Side-chain replacements in a nanobody against a lactose-specific IIa component

The target is the lactose-specific IIa component of a PTS system from the Terrabacteria group.

Target sequence: MDKTTIEQLNSAAMQIILHAGDCRNLLNEAINDLLDDKSEEEVKEKITQAKKEITKAHVIQTDMIQSSINEEELQTTLLFTHAQDTLMTINSEVNLVQSMIRLYRKLEK

Starting nanobody, numbered sequentially along its chain: EVQVVESGGGLVQPGGSLRLSCAASGFTFSEDVVAVAWYRQAPGNQHERVAIIVDGGYIIYRDSVKGRFTISRDNAKNTGYLQMNSLKSEDTAVYYCATILVDVDPLPGSFDYWGQGTQVTVSS

The predicted pose of the binder on its target:
Amino acid sequence: MDKTTIEQLNSAAMQIILHAGDCRNLLNEAINDLLDDKSEEEVKEKITQAKKEITKAHVIQTDMIQSSINEEELQTTLLFTHAQDTLMTINSEVNLVQSMIRLYRKLEK
Amino acid sequence: EVQVVESGGGLVQPGGSLRLSCAASGFTFSEDVVAVAWYRQAPGNQHERVAIIVDGGYIIYRDSVKGRFTISRDNAKNTGYLQMNSLKSEDTAVYYCATILVDVDPLPGSFDYWGQGTQVTVSS
């Protein structure tokens, strides 16, 4: 694997980690807004913003995977592997937070 | 009612330029589209990624087009672009625009919408 391919993988990895981190921050803000009795629309907007961030991370991951296959360079780096783990973990948090919001609202009177 | 339409292809001499457009309807770039990608397929070959632009600054090009092609998007016009300069015969292909929408669980290798393609032919 040449130096340019390693740089591309690690650059993509850093972007994935950044977008996943932004997603997580927005999820935390949505929960805090919920607990502060913000409107349903305000909480939903934070969830929508979080989904946009995690989708960006997914797109970058998919592009790097597809590019490696199409250019016959089946390579990865430890940083890219870590970025993929981070992405999938935060994606699960998106689903869990949405479920927690639905549960919280059902328990309110 | 959701559509992606490519345009701007044609016949051009080596060294020439074309600008491809990717017009979307049924959704809003600024709110719904997180990425625009251009792919191409020559006869007998698989689709290959030419360029992708992701909202937030991720842009990458296939090595063979770096410095010659420029991808961009105009959210106000719901349109993506591929400026192709210094065209070569190996750039001859059908070019497809793919748009990726906000999704909680996008599948790898899955793009939400593809157009029907626009033919680019580079010949002397």

All structures and binding outcomes here are computer predictions, not measurements.

The first design combines the binder replacements I52H, D55Y and P108L, and its predicted binding strength shrinks sharply against the starting nanobody, which remains the baseline. The variant cannot be placed reliably on the target, so only the old contacts offer clues. Binder D55 forms a salt bridge with target K56 that tyrosine cannot make, while binder I52 and P108 only graze the surface.

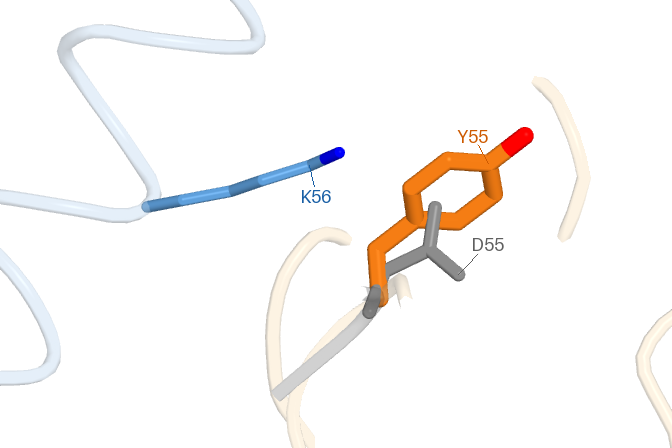
D55Y is overlaid on the baseline beside target K56, with the old side chain gray, the new one orange and the target blue. Here and below, any dashes link polar atoms that lie close in one sampled model; only those that persist from model to model count as bonds in the text.

The computed effect of V54N, G56H, V104L and P106N on binding is strongly detrimental. In the baseline, binder V54 rests against target K56 and V59, and binder P106 against target H58. Polar asparagines may suit these spots poorly, but there is no dependable new pose to confirm it.

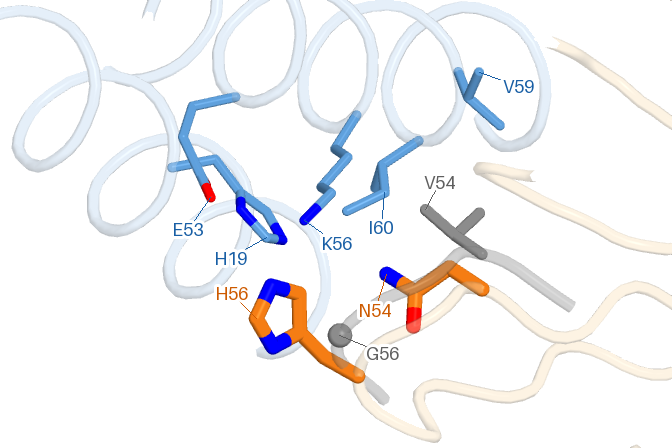
V54N and G56H appear with target H19, K56, V59 and I60.

The modelled interaction made by the D55E design keeps about the strength of the baseline. The longer glutamate still lies against target K56, but its salt bridge moves to target K52. One lysine partner seems as good as the other, and the baseline keeps D55.

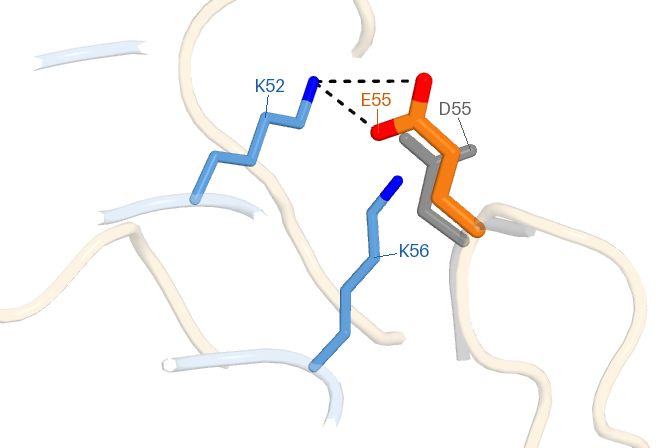
D55E is shown with target K52 and K56.

The predicted affinity conferred by Y58H, V102W, P106A and L107I trails far behind that of the baseline. Binder Y58 normally touches target A12 and I60 and hydrogen-bonds to target D63, while binder V102 lies along target K51 and K52. Histidine may be too short and tryptophan too bulky, although this design's placement is uncertain.

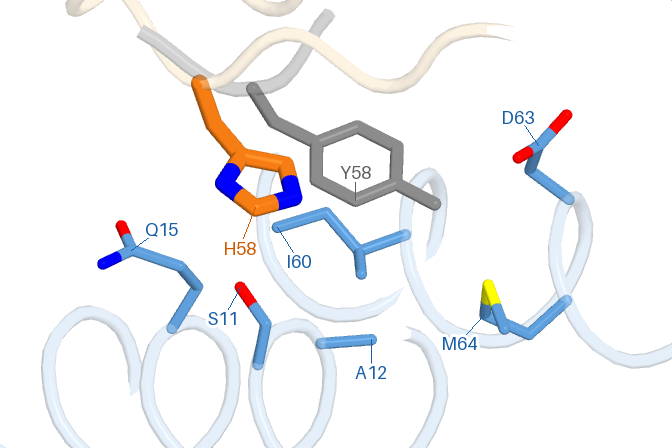
Y58H is shown among target A12, Q15, I60, D63 and M64.

For the design with V34K, D103S, L107I and P108E, the expected strength of binding falls steeply, and no convincing complex emerges. Binder V34 sits against target T55 and K56, so a lysine there could bring crowding and like-charge repulsion. The other replacements may contribute too.

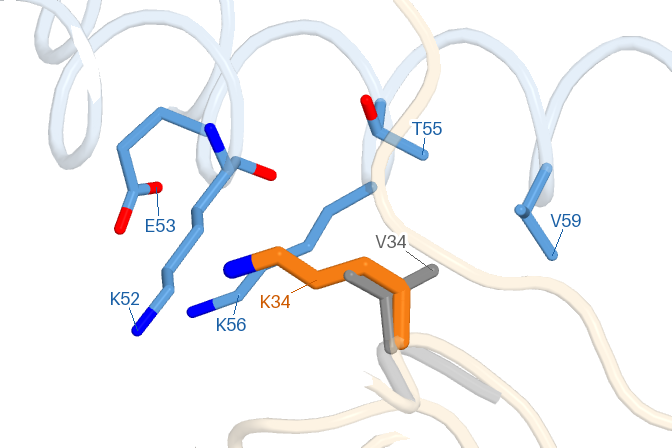
V34K is overlaid on the baseline near target K52, T55, K56 and V59.

Together, I52P, Y58F and D103N have a very unfavorable effect on predicted binding, leaving the pose unresolved. Phenylalanine lacks the hydroxyl that binder Y58 offers to target D63, and proline may distort the binder strand leading into CDR2.

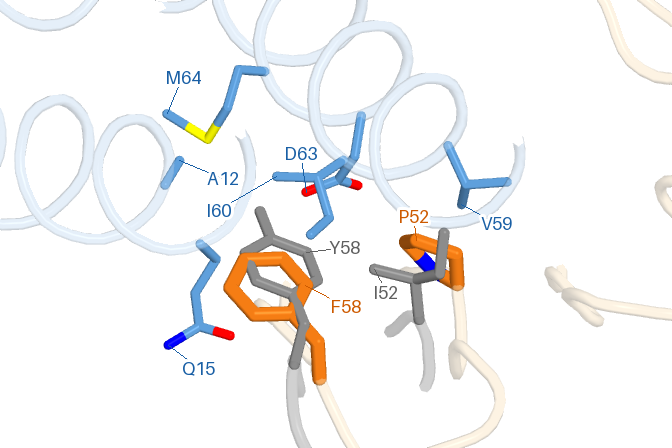
Y58F and I52P appear with target A12, V59, I60 and D63.

With V34D, I52L, Y58L and D103S, the computed interaction loses much of its strength against the baseline. No trustworthy new contacts can be read. Plausible costs are a charge where binder V34 meets target T55 and K56, and the loss of the aromatic ring beside target I60.

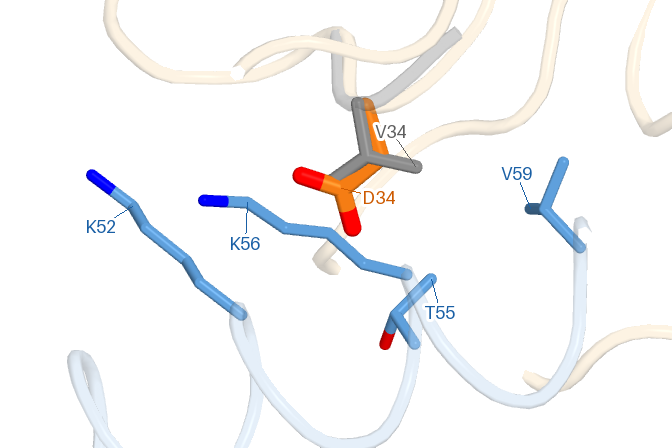
V34D is overlaid on the baseline near target K52, T55, K56 and V59.

The predicted affinity conferred by I100K exceeds that of the baseline. In the binder's CDR3, isoleucine contacts target V59, whereas lysine reaches both target T55 and V59. It forms no salt bridge, so the gain probably comes from its long, flexible chain covering more of the helix. This design becomes the baseline.

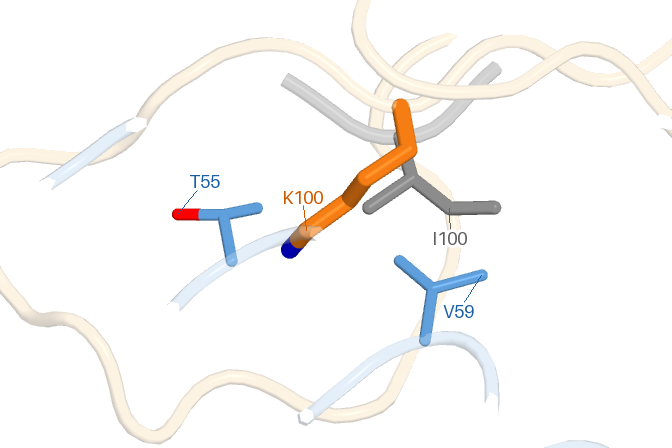
I100K is shown with target T55 and V59.

When A35L, Y58R and I60V are added, modelled binding strength shrinks greatly, and the nanobody finds no clear placement. The small binder A35 fits against target V59, where leucine may lack room. Arginine could in principle pair with target D63, but may not reproduce the packing of binder Y58.

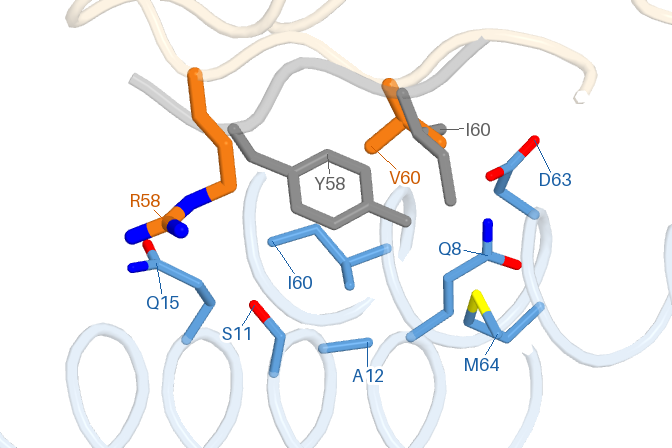
Y58R and I60V are overlaid on the baseline near target A12, Q15, I60 and D63.

The expected effect of I52V, Y58H and F111Y on binding is severely detrimental. In this baseline, binder I52 and Y58 both engage target D63, while binder F111 makes no lasting contact. Shortening the first two may loosen that patch, though the new geometry is too uncertain to tell.

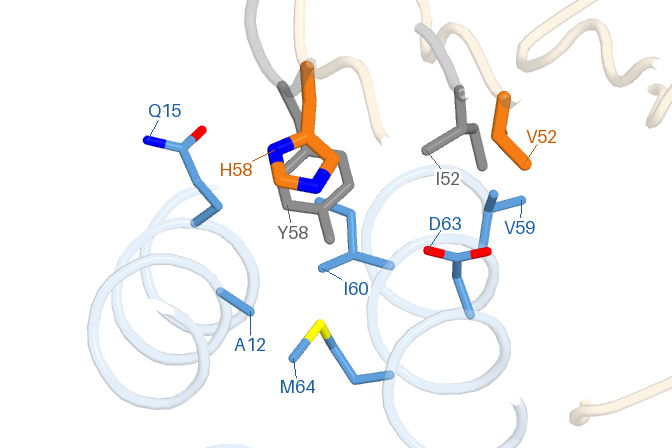
Y58H and I52V appear with target A12, V59, I60 and D63.

The design carrying S30T, I52L and V54N makes a far weaker predicted interaction than the baseline, without a settled pose. Binder V54 nestles among target K56, V59 and I60. Asparagine again seems a poor match for this largely nonpolar patch, but its effect is not isolated.

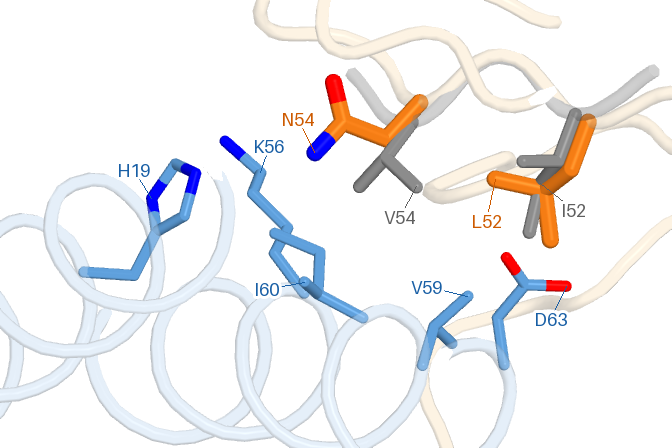
V54N and I52L appear with target K56, V59, I60 and D63.

The computed affinity conferred by Y58L, I60L, V102D and L107Q trails that of the baseline. Binder L58 touches target Q15 and I60 but cannot hydrogen-bond to target D63, and binder D102 keeps target K52 while giving up K51. Binder R49, V54 and K100 lose their contacts with target S67, V59 and T55, respectively. The binder's own D63 now meets target T4 and Q8, close to the like charge of target D2, which suggests that the nanobody has shifted.

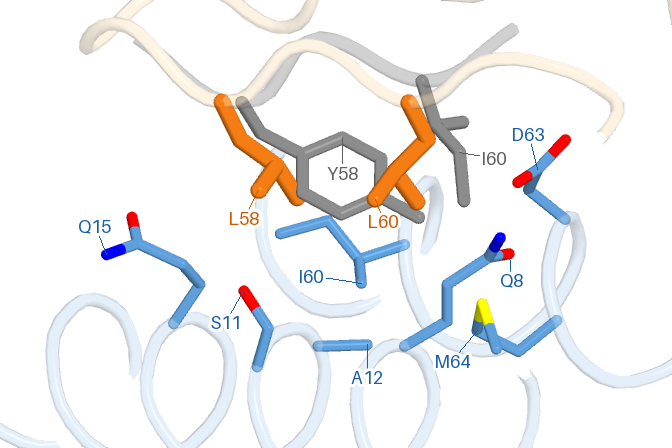
Y58L and I60L appear with target Q15, I60, D63 and M64.

For the V34A, V54P, D55N and G109A design, predicted binding strength drops sharply, and no reliable complex forms. Binder V34, V54 and D55 all converge on target K56, and the aspartate forms salt bridges with target K52 and K56. These replacements probably sacrifice packing and charge pairing together.

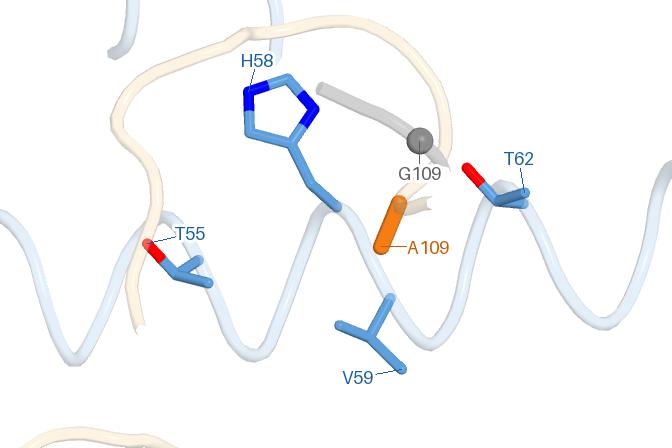
G109A is overlaid on the baseline near target T55, H58, V59 and T62.

The modelled effect of K100M, V104Y and P106H on binding is highly unfavorable. Methionine replaces the binder lysine lying across target T55 and V59, while larger rings arrive where binder V104 and P106 only skim target K51 and N91. Without a credible pose, the cause stays open.

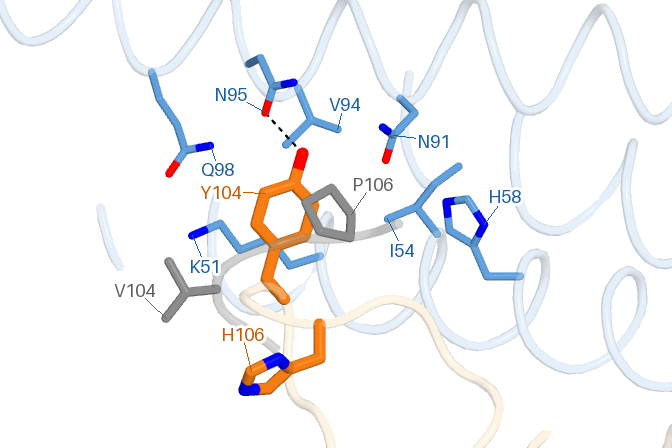
V104Y and P106H appear with target K51, H58, N91 and Q98.

The predicted interaction made by the P106R design roughly holds the strength of the baseline. Binder P106 only brushes target N91, and arginine finds no steady partner, so this CDR3 position appears to contribute little here. The baseline keeps proline.

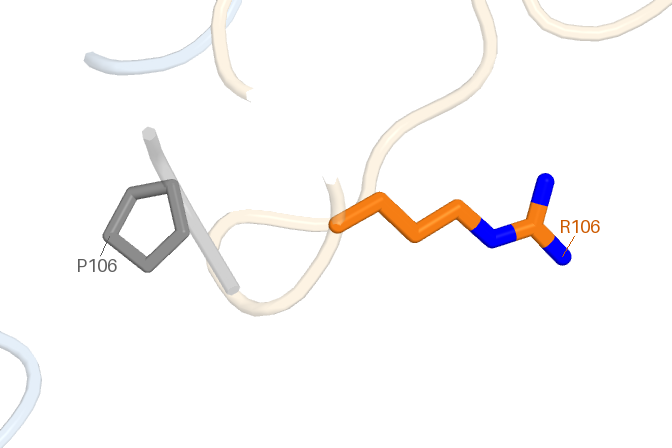
P106R is shown with the old binder superimposed on the new pose.

The expected affinity conferred by G57H, L107D and P108H surpasses that of the baseline. Binder H57 lightly touches target Q15, binder D107 has no stable contact, and binder H108 grazes target H58 as proline does. Binder D55 even loses its salt bridge to target K52, so the contacts do not explain the gain. All three replacements enter the baseline.

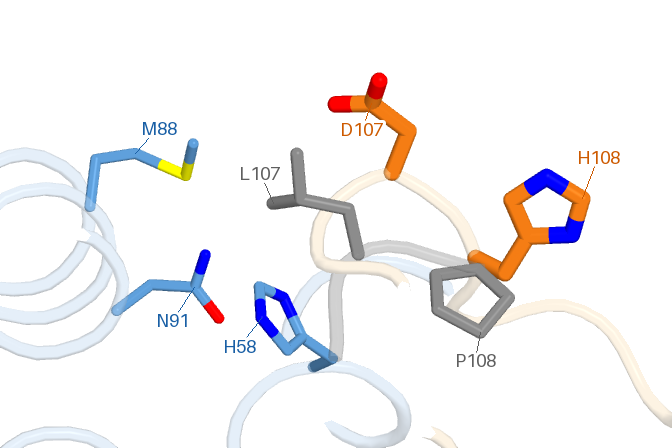
P108H and L107D appear with target H58, M88 and N91.

For the E31L design, the computed strength of binding persists almost unchanged. Either side chain at this CDR1 position makes only glancing contact with target K52, which may be why the charge matters little. Binder E31 stays.

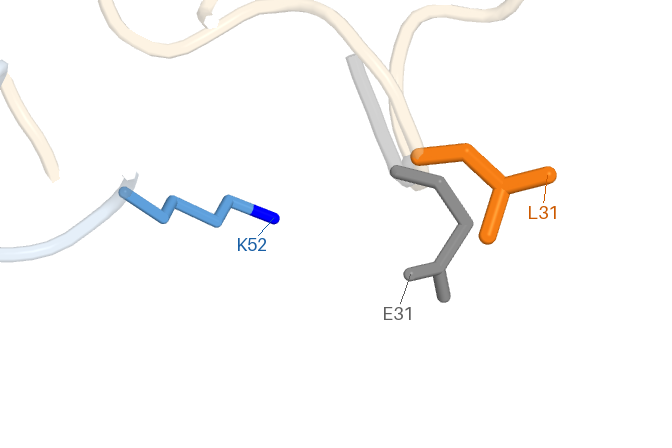
E31L is shown beside target K52.

The predicted effect of H57G, I60N, D105N and H108Y on binding is favorable. Binder N60 hydrogen-bonds to target D63, which isoleucine scarcely reaches, and binder Y108 settles against target H58, which histidine only brushes. The restored binder G57 still grazes target Q15, and binder N105 has no steady partner. Elsewhere, binder D103 gains packing and a salt bridge with target K51, while binder A35 loses target V59. An amide facing an acid and a larger ring facing histidine are both plausible gains, but neither is tested alone. All four replacements are kept.

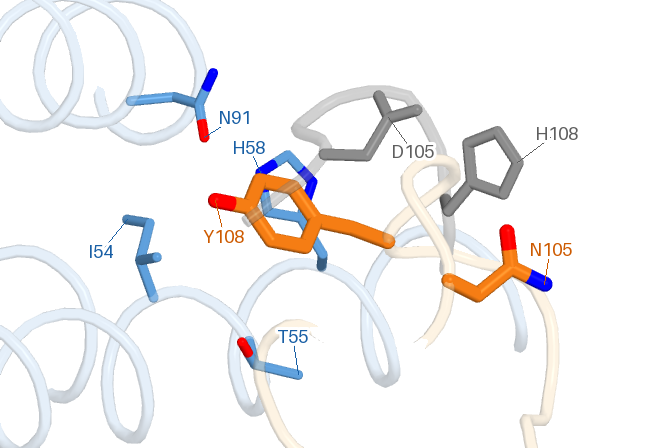
H108Y and D105N appear with target I54, T55, H58 and N91.

This last design is the best overall. It differs from the start by I60N, I100K, D105N, L107D and P108Y, and is predicted to bind far better, with a confidently modelled interface.

Final sequence: EVQVVESGGGLVQPGGSLRLSCAASGFTFSEDVVAVAWYRQAPGNQHERVAIIVDGGYINYRDSVKGRFTISRDNAKNTGYLQMNSLKSEDTAVYYCATKLVDVNPDYGSFDYWGQGTQVTVSS

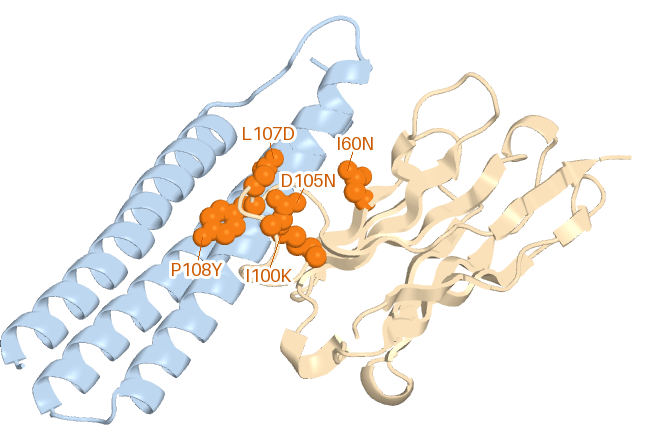
The final complex shows the target in pale blue and the binder in pale orange, with side chains that differ from the start as orange spheres.

The predictions favor a binder that follows the target's helical face from K51 to S67. In the middle, they favor compact nonpolar side chains at binder V34, I52 and V54, and a long one at binder 100 that reaches target T55. Lysine there is the only replacement whose predicted benefit is isolated. Toward one end, binder V102 lies along target K51 and K52, while the acids at binder 55 and 103 pair with target K56 and K51. Aspartate and glutamate serve about equally at binder 55.

Toward the other end, the best model surrounds target D63 with a positive charge from binder framework residue R49 and hydrogen bonds from binder Y58 and N60. It also sets the rings of binder Y58 and Y108 against target I60 and H58. The predictions tolerate E31L and P106R at the binder's rim, but disfavor designs that put charge at binder 34, asparagine or proline at binder 54, or any tested alternative at binder 52 or 58. Those warnings all come from combined replacements, so the firmest lesson is to avoid disturbing several established contacts at once.